Interviewer: The target is a bacterial iron-only hydrogenase system regulator: MKHSTIMAILIDQRTDAAPEVQKVLTDNGCLISTRLGMHESSSCAEEGMIILDLVGSQAEVAELQEALTEIEGVKVKSMELDFE

The starting antibody Fv, with its heavy chain (HC) and light chain (LC) each numbered sequentially, is: VH: DVQLQESGPSLVKPSQTLSLTCSVTGDVYKFPGFSWIRKFPGNRLEYMGYVFDSGNTGYNPSLKSRISITRDTSKNQYYLDLNSVTTEDTATYYCANFSLSYWGQGTLVTVSA VL: DIVLTQSPATLSVTPGNSVSLSCRASQSVGTRVHWYQQKSHESPRLLIKAASELMSGIPSRFSGSGSGTDFTLSINSVETEDFGMYFCQQRYDEIRTFGGGTKLEIK

Backbone model:
């Protein structure tokens, strides 16, 4: 793999965003090689942050990012890594 | 929510370079890139290309030899340069986000001698 | 290039009647087709994404269907505010293409 994208998704748990985020990720599952979920507490409650390793093109990643940022209570940042 | 506004000359002579600016305000940080689209007389739409904040671009192959799309992310401005224009480049030019869900109001550019 | 062919080119309708607009792709694009409305002197407005997902704020009289190569936009009980141009767009490729448009006009 010459190119990798890491995406961080922060979810405001005071909103109903988590189910919408999960739907978007499911619909784009072919782009996701690794998902790491983080909880805000020691409980197994809803994830407050999700880290993704993505395998899609930059265009596919951009569409995913825009879909996630449309959800109220969600912030997204991504970083591209390559050996160039 | 974002607002996009195109600006630039409304009249360009053949063989010159058409240069337009897209100024973006609002929640710009949510959008990784922006696109240019044009509408010809007769209502045909043509996707011209895009630029991401990283500087990476994609261009319509029909325009690849003549088009350059760039950006200045510190100003939230995105630029279109189309070289060697002819009268067939007369169109209304729009900028939009990469997903094409937010569009500017468009600017008519006429190419004539 | 993925070519999108829209038909008819012009559709004359009396308000209150229902219409269907066709978009055919030159190759399969899955469900990656969007529908836009453009009224005179306005920018395109996204109505339907992913063939069938109605955008927030769009009246429920609009609907979309199809997958693969054949897509349809339907308007039940056309209202006077619905007149204008309608475009389909494929998002299968990062270099998008649009259909030639269907003009919806009052009969």
């Amino acid at each position: 793999m010459k190119h990798s994208t890491i995406m961080a998704i922060l979810i405001d748990q005071r909103t109903d965003a988590a189910p919408e985020v999960q739907k978007v990720l499911t619909d784009n599952g072919c782009l996701i090689s690794t998902r790491l979920g983080m909880h805000e507490s020691s409980s197994c409650a809803e994830e407050g942050m999700i880290i993704l390793d993505l395998v899609g093109s930059q265009a596919e990643v951009a569409e995913l990012q825009e879909a996630l940022t449309e959800i109220e209570g969600v912030k997204v940042k991504s970083m591209e890594l390559d050996f160039e | 929510d974002v607002q996009l506004q195109e600006s630039g000359p409304s009249l360009v002579k053949p063989s010159q370079t058409l240069s337009l600016t897209c100024s973006v305000t609002g929640d710009v940080y949510k959008f990784p890139g922006f696109s240019w689209i044009r509408k010809f007389p007769g209502n045909r739409l043509e996707y011209m290309g895009y630029v991401f904040d990283s500087g990476n671009t994609g261009y319509n192959p029909s325009l690849k030899s003549r088009i350059s799309i760039t950006r200045d992310t510190s100003k939230n401005q995105y630029y279109l340069d189309l070289n060697s224009v002819t009268t067939e480049d007369t169109a209304t030019y729009y900028c939009a986000n990469f997903s094409l869900s937010y569009w500017g109001q468009g600017t008519l550019v006429t190419v004539s001698a | 290039d993925i070519v999108l062919t829209q038909s008819p080119a012009t559709l004359s309708v009396t308000p209150g009647n229902s219409v269907s607009l066709s978009c055919r792709a030159s190759q399969s694009v899955g469900t990656r087709v969007h529908w836009y409305q453009q009224k005179s002197h306005e920018s395109p407005r996204l109505l339907i994404k992913a063939a069938s997902e109605l955008m927030s704020g769009i009246p429920s009289r609009f609907s979309g269907s199809g997958s693969g190569t054949d897509f349809t936009l339907s308007i039940n009980s056309v209202e006077t505010e619905d007149f204008g141009m309608y475009f389909c767009q494929q998002r299968y490729d990062e270099i998008r293409t649009f259909g030639g448009g269907t003009k919806l006009e009052i009969k």

Designer: All structures and effects on binding here are computed, not measured.

Interviewer: HC Tyr29, in CDR-H1, hydrogen-bonds to target Lys75. What does Tyr29→Phe do to binding?

Designer: Predicted binding is essentially unchanged, so the parent sequence stays. Lacking the hydroxyl, Phe loses that bond and only grazes target Gln65, suggesting the bond matters little.

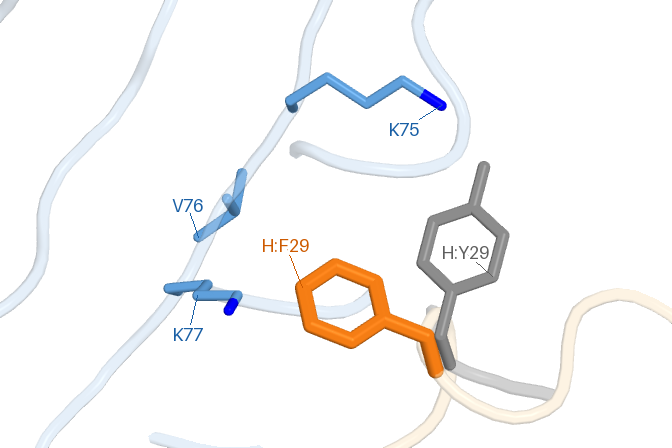
HC Tyr29→Phe near target Lys75 and Lys77, with the old side chain gray, the new one orange and target residues blue. Only one of the repeated predictions is pictured each time, with dashes for its possible hydrogen bonds; only those that persist from model to model count as bonds in the text.

Interviewer: Would it bind better or worse with HC Tyr29→Glu plus HC Ser99→Thr? That CDR-H3 serine touches and hydrogen-bonds to target Glu66.

Designer: Better, by prediction, and this becomes the parent sequence. HC Glu29 just brushes target Gln65 and Lys77. HC Thr99 keeps the bonds and also contacts target Glu63. Its extra methyl may improve the fit, but neither edit can be credited alone.

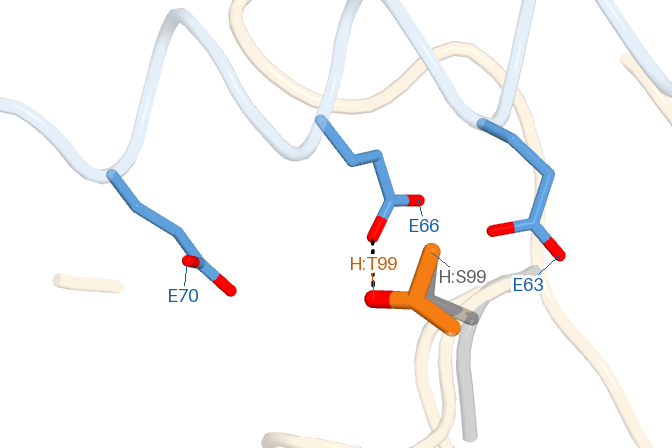
HC Ser99→Thr beside target Glu63, Glu66 and Glu70.

Interviewer: HC Ser54, in CDR-H2, hydrogen-bonds to target Gln58, and HC Ser101 grazes target Glu70. Is binding preserved, improved or reduced by HC Ser54→Glu, Thr99→Ile and Ser101→Gly together?

Designer: Greatly reduced in the prediction, with no reliable placement on the target. Ile cannot hydrogen-bond through its side chain, Glu adds charge near an acidic surface, and Gly may loosen the loop. Any could contribute.

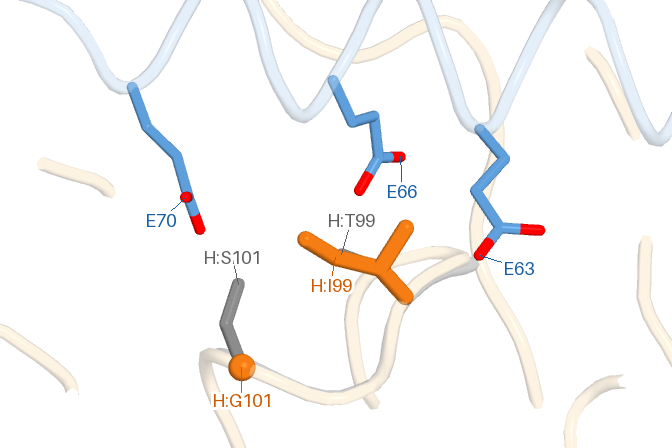
HC Thr99→Ile and Ser101→Gly near target Glu63, Glu66 and Glu70.

Interviewer: LC Lys49, a framework residue, forms a salt bridge with target Glu70. What follows from Lys49→Leu?

Designer: Predicted binding becomes weaker. Leu makes no stable target contact, so the lost charge pairing is the likely cause.

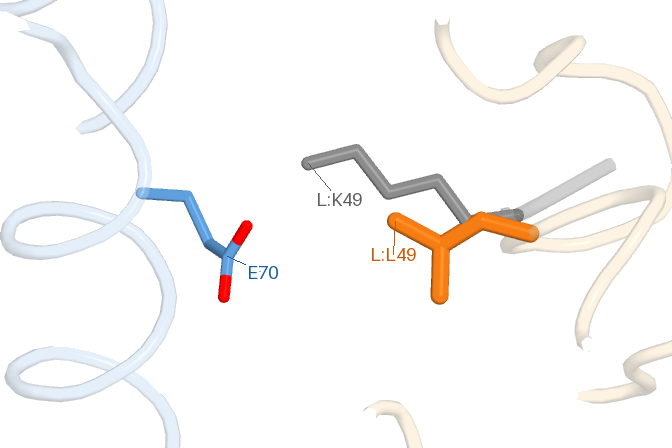
LC Lys49→Leu beside target Glu70.

Interviewer: HC Phe31, in CDR-H1, rests against target Glu66. Better or worse after Phe31→Asp?

Designer: Much worse, apparently: the modelled arrangement becomes uncertain. Asp removes the ring and would bring negative charge close to a glutamate, both plausibly costly.

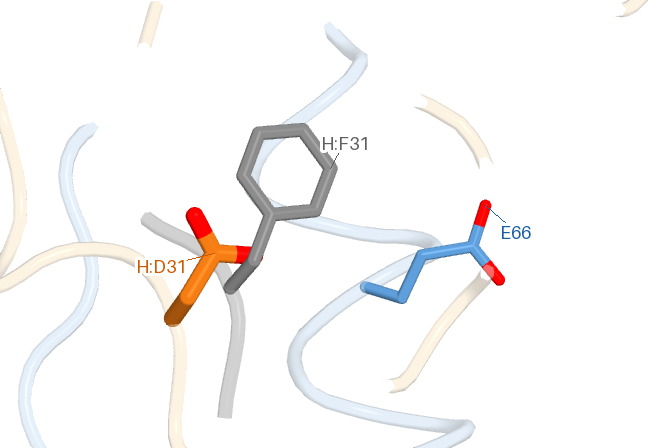
HC Phe31→Asp beside target Glu66.

Interviewer: How does binding fare with HC Phe31→Trp and HC Phe98→His? The latter phenylalanine, in CDR-H3, covers target Ala59, Ala62 and Glu63, while its backbone bonds to target Glu66.

Designer: Predicted binding falls sharply, and no dependable complex emerges. Trp may be too bulky, or His too polar for the alanine patch; the pair doesn't tell us which.

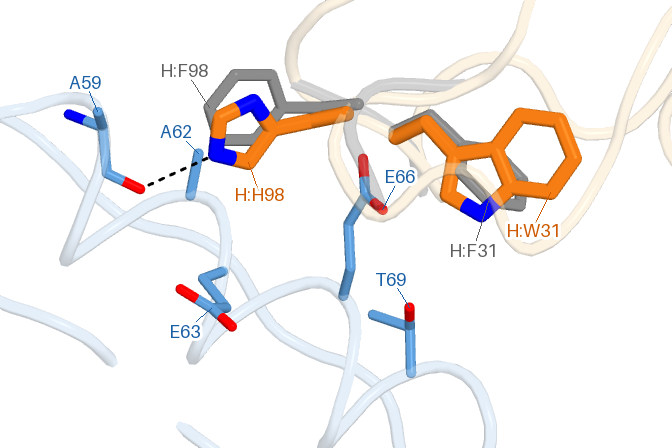
HC Phe98→His and Phe31→Trp near target Ala59, Ala62, Glu63 and Glu66.

Interviewer: HC Asn97 touches and hydrogen-bonds to target Glu66, while LC Arg32 lightly touches target Asn28. What consequence do HC Asn97→Tyr and LC Arg32→Tyr have?

Designer: Binding is predicted to be far weaker, with the antibody's position unresolved. A ring at HC 97 could crowd target Glu66, though losing the arginine's positive charge may also matter.

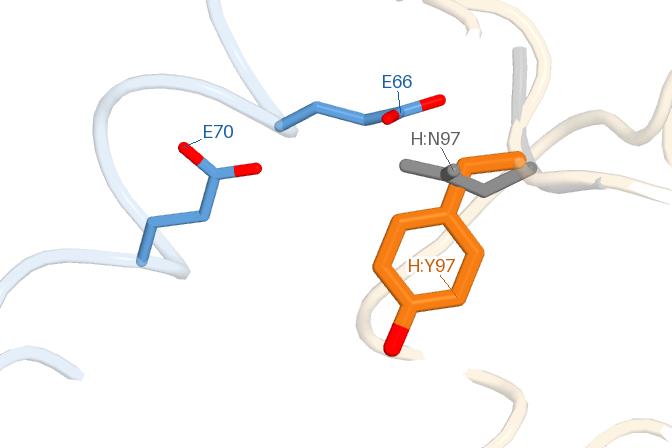
HC Asn97→Tyr near target Glu66 and Glu70.

Interviewer: HC Thr99 lies against target Glu63 and Glu66, bonding to the latter. Better or worse after Thr99→Asn?

Designer: Neither; predicted binding is similar, and the parent sequence keeps Thr. Asn retains the packing and backbone bond, but its side chain now bonds to the backbone of target Glu63. LC Arg32 also gains a salt bridge with that glutamate. These gains may offset the lost side-chain bond to target Glu66.

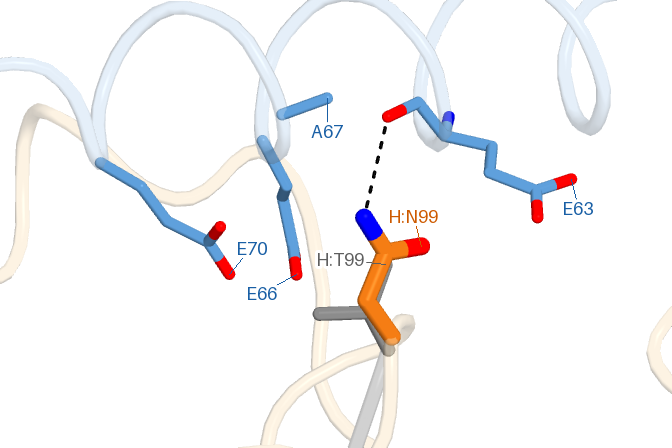
HC Thr99→Asn near target Glu63, Glu66 and Glu70.

Interviewer: Is binding preserved, improved or reduced when HC Ser54→Pro alone replaces the serine bonded to target Gln58?

Designer: Heavily reduced, the prediction says, with no trustworthy docking. Proline removes the hydroxyl and restricts the backbone, which may distort CDR-H2.

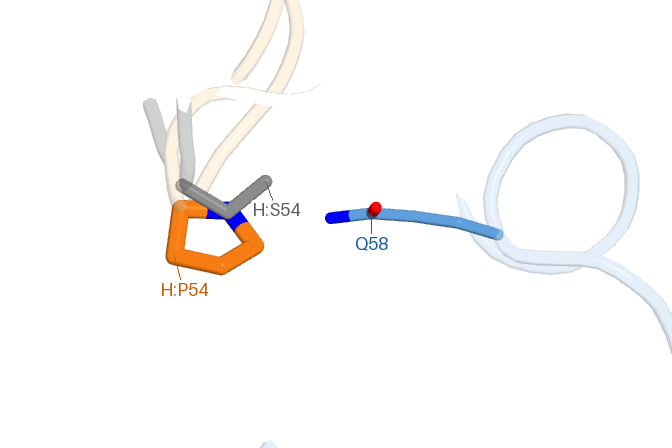
HC Ser54→Pro beside target Gln58, with the variant overlaid on the parent sequence's pose.

Interviewer: HC Pro32, in CDR-H1, nestles against target Ala62, Gln65 and Glu66. What does Pro32→Glu do?

Designer: Predicted binding becomes much weaker. Glu hydrogen-bonds to target Gln65 but loses the packing. A long acidic side chain probably fits poorly so near target Glu66.

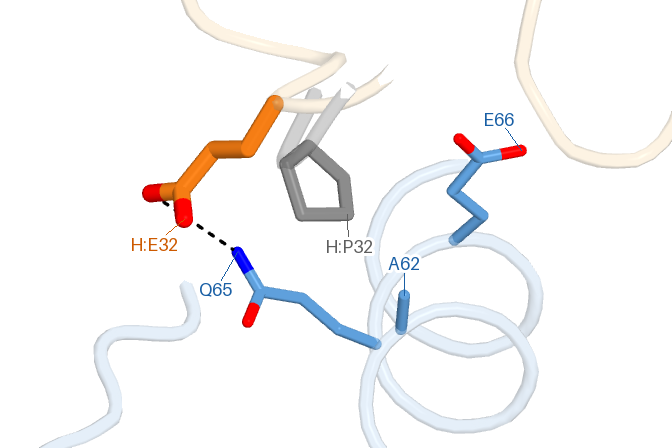
HC Pro32→Glu near target Ala62, Gln65 and Glu66.

Interviewer: LC Arg91, in CDR-L3, touches target Glu63 and forms a salt bridge with it. Better or worse with LC Arg91→Lys plus HC Phe31→Asn, replacing the ring against target Glu66?

Designer: Far worse, by prediction, and the binding geometry is unclear. Lys keeps the charge, and every replacement of HC Phe31 so far accompanies a large drop. That points toward the missing ring without isolating it.

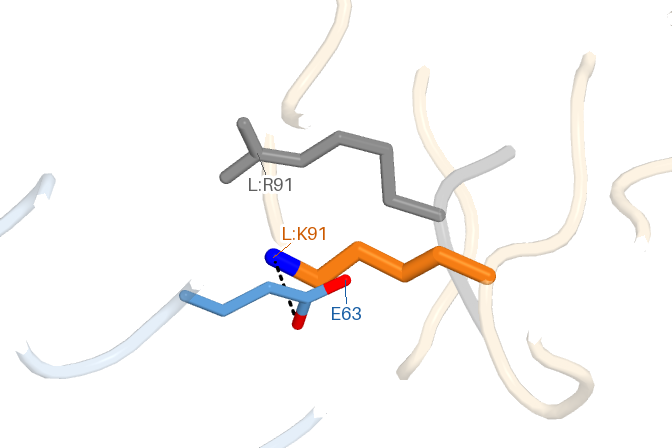
LC Arg91→Lys beside target Glu63.

Interviewer: How does binding respond to HC Pro32→Ala, at the site against target Ala62, Gln65 and Glu66?

Designer: Predicted binding improves, making this the parent sequence. Ala keeps that packing, and the backbones of HC Ala32 and Gly33 now hydrogen-bond to target Glu66. HC Phe98 loses its backbone bond there, and HC Asn97 its packing. Unlike proline, alanine has a backbone NH to donate, and unlike glutamate it is small and neutral, which likely explains the gain.

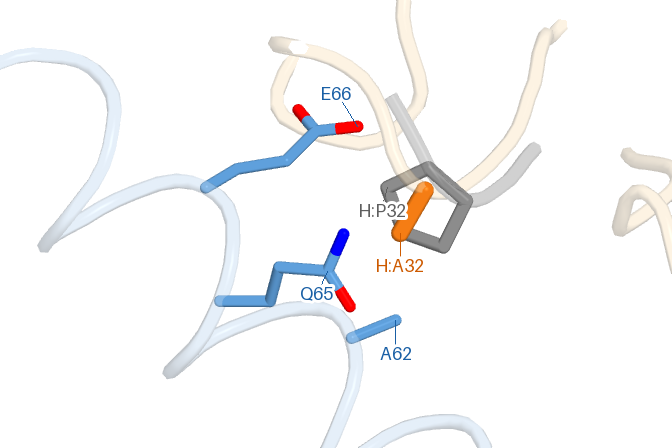
HC Pro32→Ala near target Ala62, Gln65 and Glu66.

Interviewer: HC Lys30 touches target Thr69 and bonds to it through its backbone; HC Asn97 bonds to target Glu66. What follows from HC Lys30→Tyr with HC Asn97→His?

Designer: Much weaker predicted binding. Tyr keeps the backbone bond, adds another to target Gln65 and reaches target Lys75 and Lys77, while His still bonds to target Glu66. However, HC Ala32 stops packing against target Gln65 and Glu66. The bulkier residues may displace CDR-H1, though the contacts explain the drop only partly.

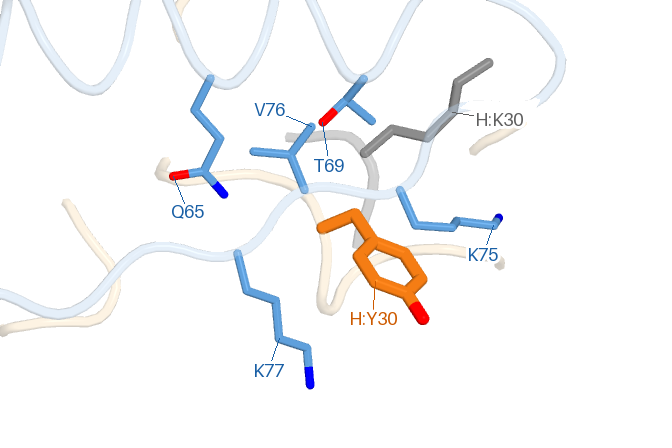
HC Lys30→Tyr near target Gln65, Thr69, Lys75 and Lys77.

Interviewer: HC Gly33 and HC Asn97 both bond to target Glu66. Better or worse after Gly33→Ala and Asn97→Gln?

Designer: Much worse, the prediction indicates. Ala keeps the backbone bond, but Gln merely touches target Glu66. HC Lys30 and Phe31 lose packing, and LC Lys49 loses its salt bridge. New links from HC Glu29 to target Lys75 and HC Tyr102 to target Glu70 apparently don't compensate. Either enlargement could crowd this site.

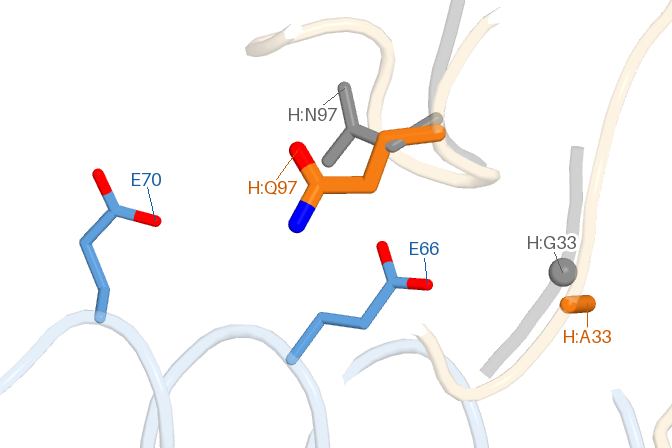
HC Asn97→Gln and Gly33→Ala near target Glu66 and Glu70.

Interviewer: In CDR-H2, HC Phe52 covers target Gln58, Ala59 and Ala62, and HC Asn56 touches and bonds to target Gln58. LC Arg91 pairs with target Glu63. Is binding preserved, improved or reduced by HC Phe52→Leu, HC Asn56→Asp and LC Arg91→Ser?

Designer: Improved, in the prediction, so all three are carried forward. Leu covers the same patch, HC Asp56 and Ser54 touch target Gln58 without hydrogen bonds, and LC Ser91 only skims target Glu63. HC Asn97 regains its packing against target Glu66. Smaller side chains may let the loops settle, but the contacts don't clearly explain the gain or single out an edit.

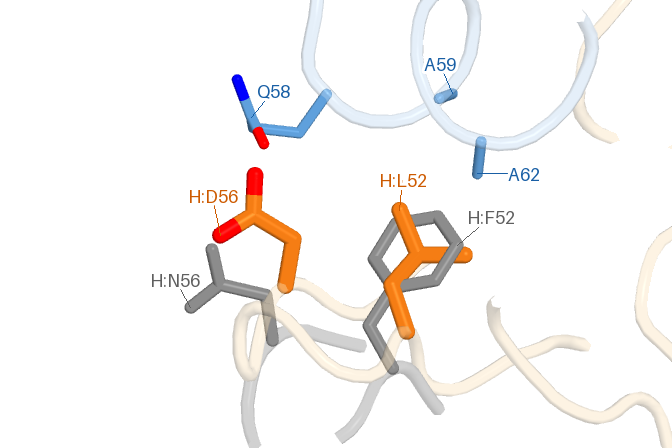
HC Phe52→Leu and Asn56→Asp near target Gln58, Ala59 and Ala62.

Interviewer: Which design is best overall?

Designer: That last one, predicted to bind far better than the start, with a confidently modelled interface: VH: DVQLQESGPSLVKPSQTLSLTCSVTGDVEKFAGFSWIRKFPGNRLEYMGYVLDSGDTGYNPSLKSRISITRDTSKNQYYLDLNSVTTEDTATYYCANFTLSYWGQGTLVTVSA VL: DIVLTQSPATLSVTPGNSVSLSCRASQSVGTRVHWYQQKSHESPRLLIKAASELMSGIPSRFSGSGSGTDFTLSINSVETEDFGMYFCQQSYDEIRTFGGGTKLEIK

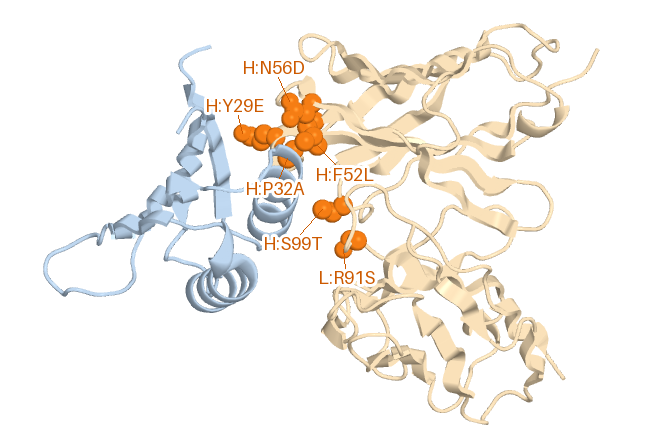
The final complex, with the target pale blue, the binder pale orange and side chains that differ from the start as orange spheres.

Interviewer: What does this target want from a binder?

Designer: The predictions favor surrounding target Glu66, on an acidic helix, with hydrogen-bond donors: the backbones of HC Ala32 and Gly33, HC Asn97, and a small polar residue at HC 99. HC Phe31 packs alongside. Target Ala59 and Ala62 suit hydrophobic cover from HC Leu52 and Phe98.

Positive charges at LC Lys49 and Arg96 meet target Glu70 and Glu63, while the salt bridge from LC Arg91 and the hydrogen bonds to target Gln58 and Lys75 appear dispensable.

The predictions disfavor acidic residues at HC 31 or 32, proline at HC 54 and losing the lysine at LC 49. Larger residues at HC 97 also look risky, though they appear only alongside other edits.